Substitutions in a minibinder against a Nocardia SnoaL-like protein

An arginine stood out in the binding site of the target, a SnoaL-like domain-containing protein from Nocardia, its charged side chain bordering a largely nonpolar surface. An 88-residue minibinder was varied against this site. All complexes were modeled, and all binding outcomes were predictions rather than measurements.

Target sequence: MWDGDLALAEQIMAPEFTLRYAQPGADLYDDIHDPATFAAAIDKFRTERPGLRFSTQGQPVVEMTAARTGIVARPYGARVVDATGAVVRDISGTDILRFEDGRIVEVWSVSGGLAGRSFYA

Starting binder sequence: DDDDDDEDDKLFLLLNFLKFQLLMMLGPGDPDDTPVVNFNVNSKASDEAKKEFVDDVRDLVKSVTKATLKVILDLNGKTYEFESKAKQ

The predicted pose of the binder on its target:
């Protein structure tokens, strides 16, 4: 397990939060509400999919609604690379994060999954 | 004064959003992969708050010792580049 992943998750996530992943097959996140479980799930998901590469796309957009409280949204990319180094999937999605008192309390995330498209196809 | 607090809070949220991006993007034990994070920020925060933000991003990237990472930050048109390298 990546020790930095747990530390980051505990630092930025609220003690209890909600994940709303609307990708096909993403129901594993429905029952995750705490930072330690989230960090473990991310590590497992990445370890099971060694060819998966995430990237940033677009730029973040921020709307503040109160002190250290607001919403940040940004597109992301995901590529699946096979053993030869070839890109066999190239997908885009969007994350939207709601913060309260500087910590993430709710995440919306969506993509088309394996059948999805890149914003830059 | 209250307006400055709002702009400082915006930078605080953006810093924690960057941490979320790293959490999702960085994997253990892949020294051949160099994720590049482009991060453009327009901010009306004070010069002091903006300097703290840049320092915090630098410190965050330097704290990444088990992955190779490059962050390219554009803050109000000025570009900063930070890089970490995985330890062997």
């Amino acid at each position: 397990m990546w020790d930095g992943d747990l530390a980051l998750a505990e630092q930025i996530m609220a003690p209890e939060f909600t994940l709303r992943y609307a990708q096909p097959g993403a129901d594993l996140y429905d029952d995750i509400h705490d930072p330690a479980t989230f960090a473990a799930a991310i590590d497992k998901f990445r370890t099971e999919r060694p060819g998966l590469r995430f990237s940033t796309q677009g730029q973040p957009v921020v709307e503040m609604t109160a002190a250290r409280t607001g919403i940040v949204a940004r597109p992301y990319g995901a590529r699946v690379v096979d053993a030869t180094g070839a890109v066999v999937r190239d997908i885009s999605g969007t994350d939207i994060l709601r913060f309260e008192d500087g910590r993430i309390v709710e995440v919306w995330s969506v993509s088309g999954g394996l059948a999805g498209r890149s914003f830059y196809a | 004064d209250d307006d400055d607090d709002d702009e400082d809070d915006k930078l605080f949220l953006l810093l924690n959003f960057l941490k979320f991006q790293l959490l999702m993007m960085l994997g253990p034990g892949d020294p051949d992969d160099t994720p590049v994070v482009n991060f453009n920020v327009n901010s009306k925060a004070s010069d002091e708050a903006k300097k703290e933000f840049v320092d915090d991003v630098r410190d965050l990237v330097k704290s990444v010792t088990k992955a190779t990472l490059k962050v390219i930050l554009d803050l109000n048109g000025k570009t900063y580049e930070f890089e970490s390298k995985a330890k062997q």

The binder's first helix made most of the starting contacts, with F17 and Q21 meeting that arginine, target R74. A following loop and strand extended the interface. Every substitution below was made in the binder.

The first mutant combined N16E and F20L in the helix. N16 had touched target I12 and hydrogen-bonded to the G102 backbone, while F20 lay among target I12, F38, L97 and I104. The variant was predicted to bind far less avidly than the starting design. L20 kept the same neighbors, but E16 touched target F99 and lost the hydrogen bond, probably because a carboxylate cannot donate one.

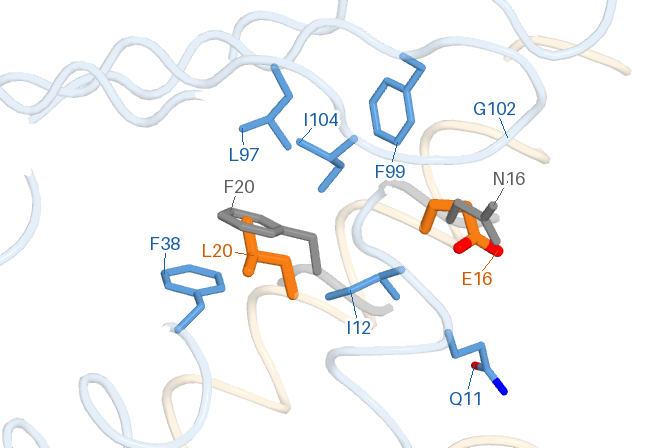
F20L and N16E near target I12, F38 and G102, with old side chains in gray, new ones in orange and target residues in blue. Only one of the repeated predictions is pictured each time, with dashes for its possible hydrogen bonds; the text goes by what most predictions agree on, which may be fewer bonds.

The next mutant carried F20R, L26T, D33E and F39Y. Besides F20 in its pocket, these replaced loop residue L26, which grazed target D5 and R46; D33, paired with target R53; and strand residue F39, on target P60. The set impaired predicted binding. R20 reached target Y21 and D95 but left F38, suggesting that its new polar bonds did not repay burying a charge.

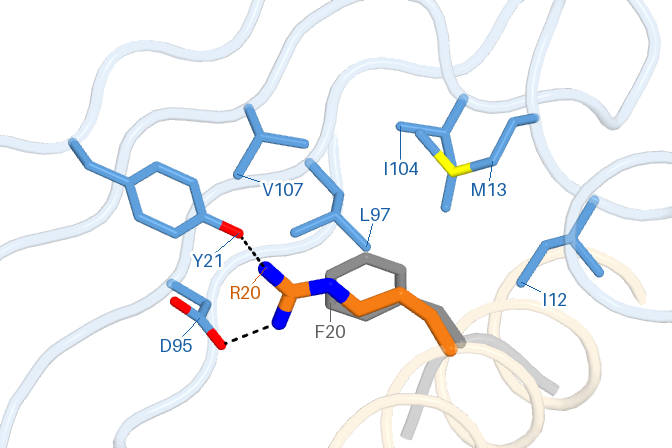
F20R with target I12, Y21, D95 and L97.

K10I, F20I, K66L and A67V were then combined. K10 had lain on target V62 and M64 and F20 in the pocket, while loop residues K66 and A67 made little or no contact. The computed verdict was greatly reduced binding. I10 lost target M64, and I20 lost F38 and I104, so the shorter, branched side chain probably underfilled the pocket.

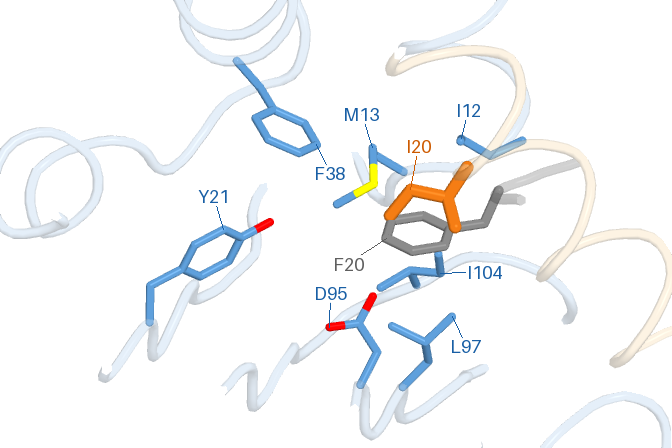
F20I with target I12, F38, L97 and I104.

F17Y and L22F changed helix residues that had, respectively, rested on target P60, V72, R74 and L97 and skimmed target L8. Versus the starting design, this variant was predicted to be the weaker binder. Y17 lost target P60, and F22 gained nothing. The added hydroxyl may have suited the mostly nonpolar patch poorly.

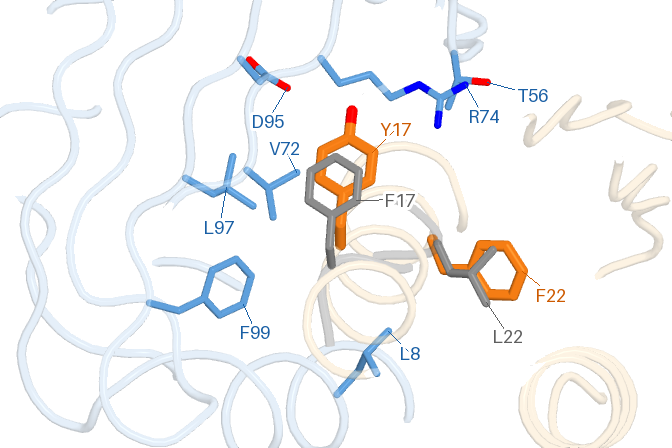
F17Y and L22F with target L8, V72, R74 and L97.

Another mutant joined L14Y, N16Y, L26Q and P28R. L14 had covered target P60 and V62, N16 had bonded to target G102, and the two loop residues were peripheral. According to the prediction, it bound far worse than the starting design. Q26 gained a hydrogen bond to target D5, but Y16 lost the one to G102, and binder D9 withdrew from target A67 and R68. The larger rings may have unseated the helix.

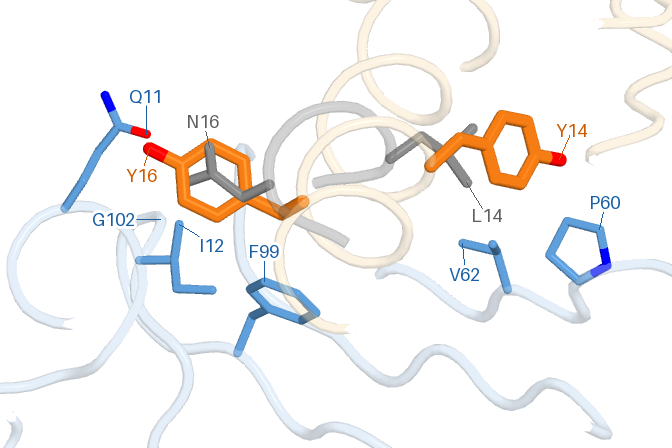
N16Y and L14Y with target I12, P60, V62 and F99.

D33S and A67L replaced a salt-bridge partner of target R53 and an alanine with no steady contact. The variant was expected to bind less avidly than the starting design. S33 only brushed target R53, and L67 found no partner. The lost charge pair was a possible cause, but its effect was not separated from that of the leucine.

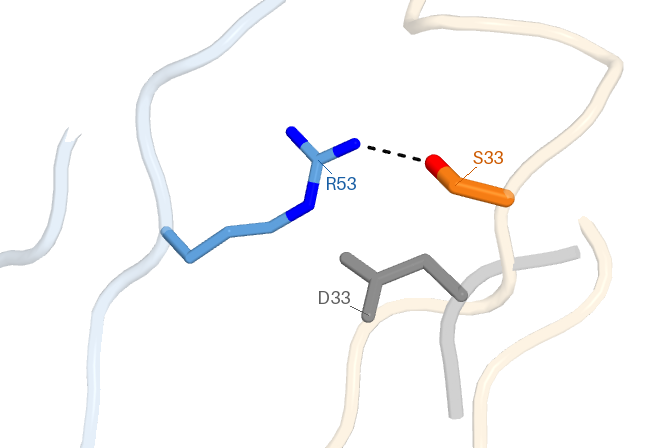
D33S beside target R53.

L14R, L26A, D30N and F39V altered the leucine on target P60 and V62, the peripheral L26, another salt bridge to target R53 and the ring on P60. Together they weakened modeled binding. R14 brought positive charge close to target R74, N30 gave up the salt bridge, and V39 lost steady contact. Repulsion and lost packing were both plausible causes.

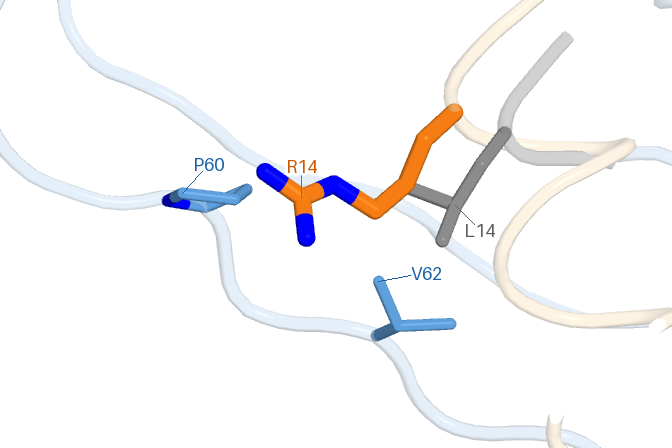
L14R with target P60 and V62.

L26D and D30Q changed the loop, where L26 had grazed target D5 and R46 and D30 had paired with target R53. The predicted verdict was essentially unchanged binding. D26 made a backbone hydrogen bond to target R46 while approaching the like-charged D5, and Q30 made no salt bridge. That charge pair therefore appeared dispensable.

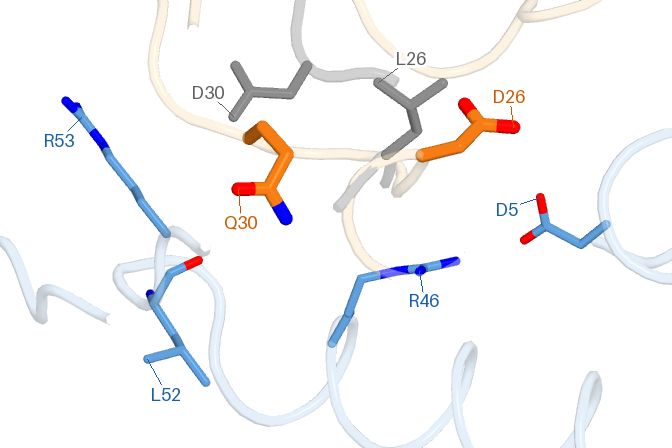
L26D and D30Q with target D5, R46 and R53.

L13T and D33M replaced a helix leucine lying against target M64, R68, G70 and F99, and the aspartate paired with target R53. Versus the starting design, this was probably an equally good binder. T13 retained target M64 and F99, which may have sufficed. M33 formed no salt bridge, which argued against that loss alone explaining the earlier D33S mutant.

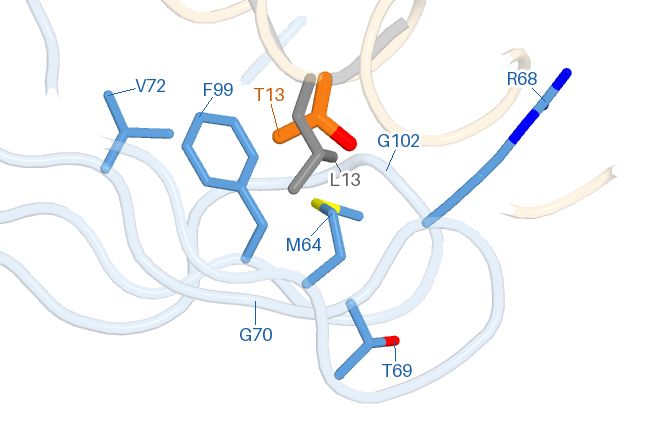
L13T with target M64, R68, G70 and F99.

D6N, L14H, F20L and L23Y all fell in the helix. D6 had skimmed target M64, L14 and F20 held their nonpolar sites, and L23 lay among target D5, A9, F38 and I42. The prediction had this variant binding worse than the starting design. Y23 spread onto target W2, L8 and I12, and H14 hydrogen-bonded to target R74, while binder D9 lost its salt bridge to target R68. The broader contact did not explain the outcome.

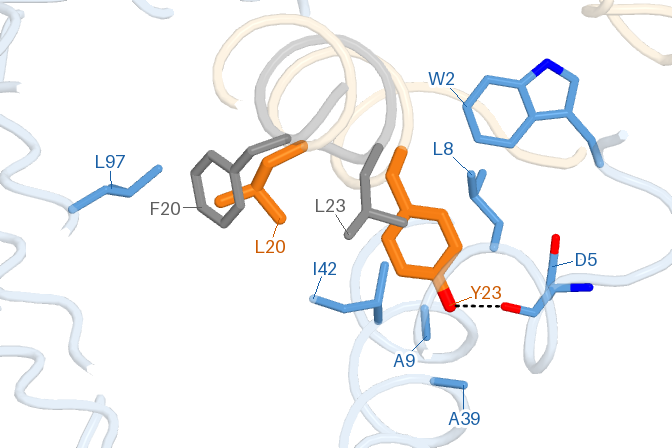
L23Y and F20L with target W2, D5, L8, I42 and L97.

D9E and L23V came next. D9 had held target R68 through a salt bridge and a hydrogen bond to its backbone, and L23 had reached target D5, A9, F38 and I42. The variant was predicted to bind less avidly than the starting design. E9 lost target R68 despite keeping its charge, and V23 lost D5 and I42. Side-chain length probably mattered at one or both positions.

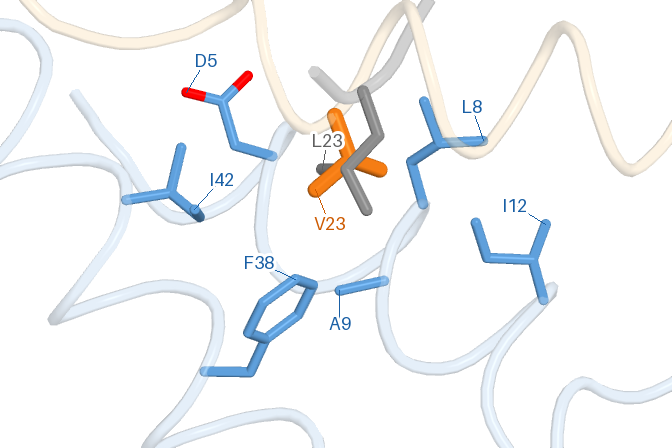
L23V with target D5, A9, F38 and I42.

F17T, L23M, D33Y and N40T were combined. F17 had touched target P60, V72, R74 and L97; L23, target D5, A9, F38 and I42; D33, target R53; and strand residue N40, target Q59. The set improved predicted binding and was carried forward as the best design so far. M23 added target L8 and I12, T17 lost only P60, Y33 lay against R53, and T40 stayed on Q59 without the backbone hydrogen bond. Flexible methionine may have fitted its hollow better, although no substitution was isolated.

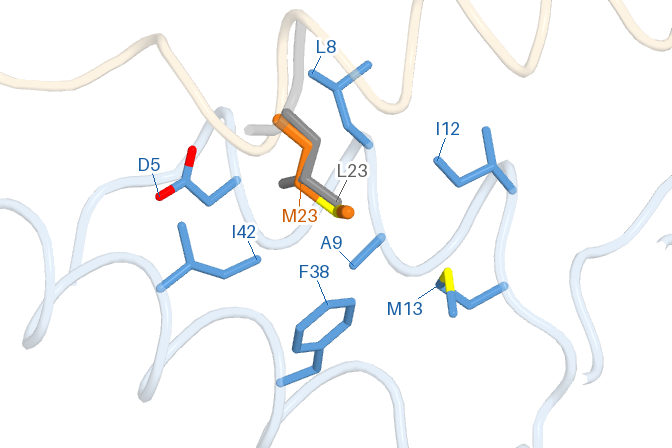
L23M with target L8, A9, I12, F38 and I42.

On this background, D6F, F20W, D30Y and V37M changed residues at target M64, the pocket, R53 and T56, respectively. The computed verdict was about the same binding. W20 kept the pocket contacts, added target V107 and hydrogen-bonded to D95, while Y30 turned to target W2. The pocket apparently accommodated a larger aromatic ring, with no net benefit in this combination.

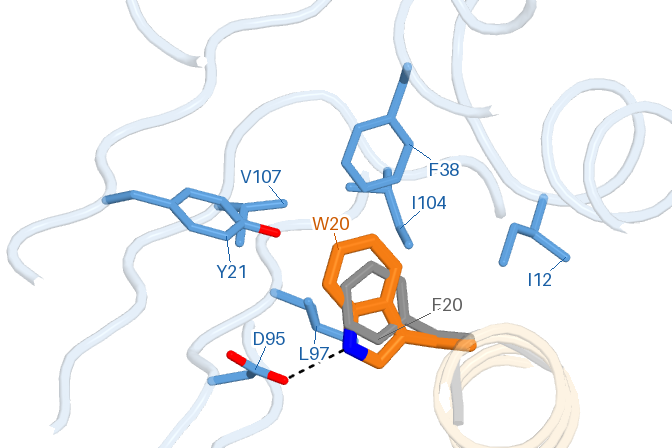
F20W with target F38, D95, L97, I104 and V107.

D9V, F12W, T17Q and A67L followed. D9 had touched target M64 and R68; F12, target R68 and G102; T17, target V72, R74 and L97; and A67, target W2. Versus the best design so far, the variant was predicted to be much the weaker binder. W12 added target F99, but V9 lost R68, Q17 lost V72 and L67 lost W2. Losses at several separate sites may have accumulated.

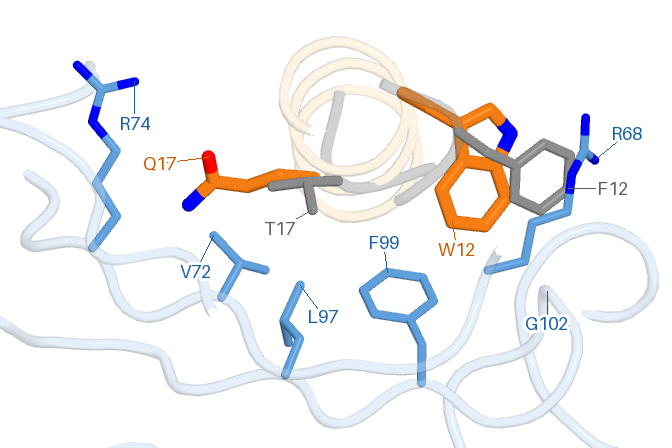
T17Q and F12W with target R68, V72, R74 and F99.

L22V and N38D replaced a leucine skimming target L8 and a strand residue whose backbone bonded to target T56. According to the prediction, the variant bound worse than the best design so far. V22 settled against target L8, but D38 lost its hydrogen bond, and binder M24 lost one to target R46. Looser backbone anchoring was a possible reason.

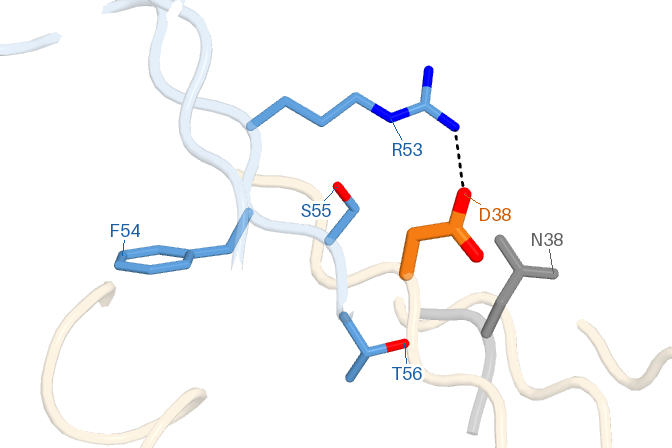
N38D with target R53, F54, S55 and T56.

D6E, T17F, G27V and T40V changed residues on target M64, on the V72 patch, near W2 and R46, and on Q59, respectively. The variant was expected to bind about as well as the best design so far. F17 regained target P60, and V40 made a backbone hydrogen bond to Q59. Restoring phenylalanine without evident cost suggested that threonine had not driven the earlier gain.

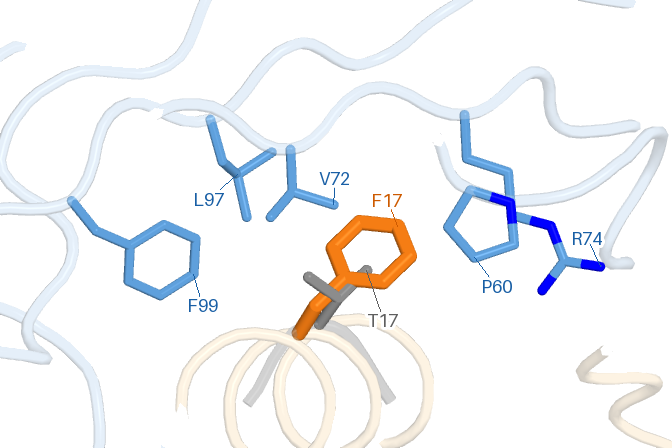
T17F with target P60, V72, R74 and L97.

N16W and K66L replaced the asparagine at target I12, F99 and G102 and a lysine resting on target W2. The pair impaired predicted binding. W16 preserved the contacts, including the hydrogen bond to G102, whereas L66 left target W2 and binder M24 lost its bond to target R46. Retaining the G102 bond was thus not enough, and the bulky ring may have displaced the helix.

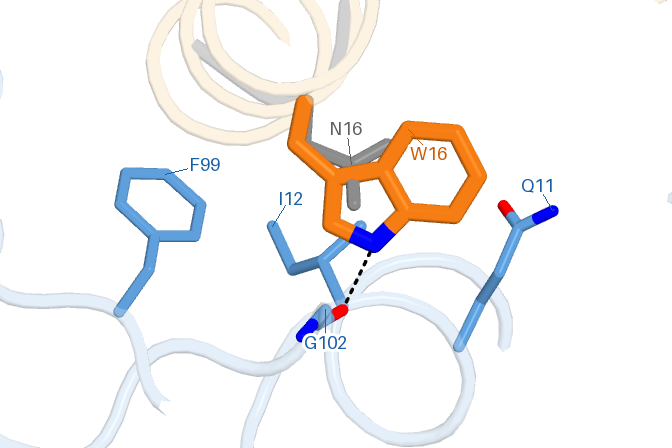
N16W with target I12, F99 and G102.

L22W and Y33E changed the helix leucine skimming target L8 and the loop tyrosine on target R53. The predicted verdict was improved binding, and both were kept. The binder shifted on the target: W22 and binder L18 met target F54, the W22 backbone bonded to target R46, and E33 paired backbones with target T84. F20 left target I12 and reached L19 and V107. Tryptophan may have favored this arrangement where phenylalanine and valine had not, but it was not tested alone.

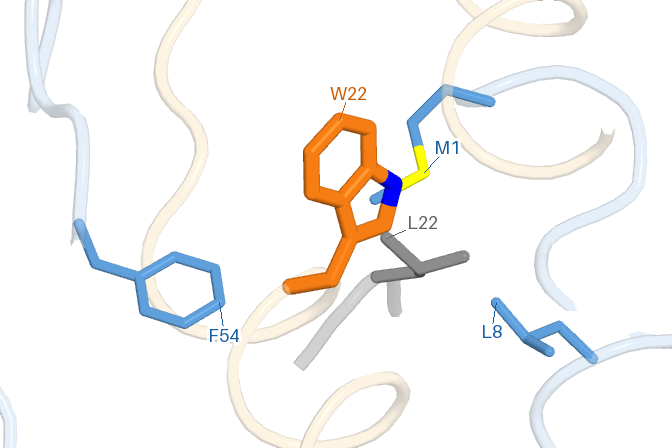
L22W with target M1, L8 and F54.

That mutant was the best design overall, carrying F17T, L22W, L23M, D33E and N40T relative to the start. Its modeled interface was confident, and it was predicted to bind far better than the starting design.

Final binder sequence: DDDDDDEDDKLFLLLNTLKFQWMMMLGPGDPDETPVVNFTVNSKASDEAKKEFVDDVRDLVKSVTKATLKVILDLNGKTYEFESKAKQ

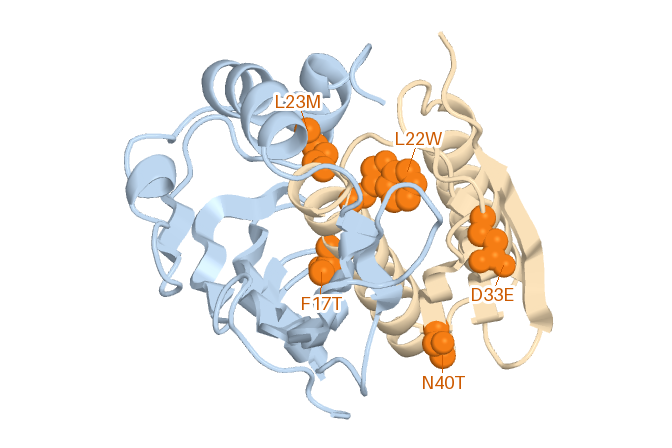
The final complex, with the target in pale blue, the binder in pale orange and side chains that differ from the start as orange spheres.

The predictions favored a helix presenting nonpolar side chains to this target, though the evidence came from combined substitutions. Binder position 20 suited a large aromatic residue against target F38, L97 and I104. The best design placed flexible methionine at 23 against target L8, A9 and I42, tryptophan at 22 on target F54, and leucine at 14 on target P60 and V62. Position 17 accepted phenylalanine or threonine, and 13 leucine or threonine. Short polar residues were favored at binder D9 and N16, facing target R68 and G102, while the loop and strand supplied backbone hydrogen bonds.

Loop salt bridges to target R53 appeared optional. The predictions argued against aliphatic or charged residues at binder position 20, tyrosine or valine at 23, positive charge at 14 near target R74, and replacing binder D9, N16, K66 or A67.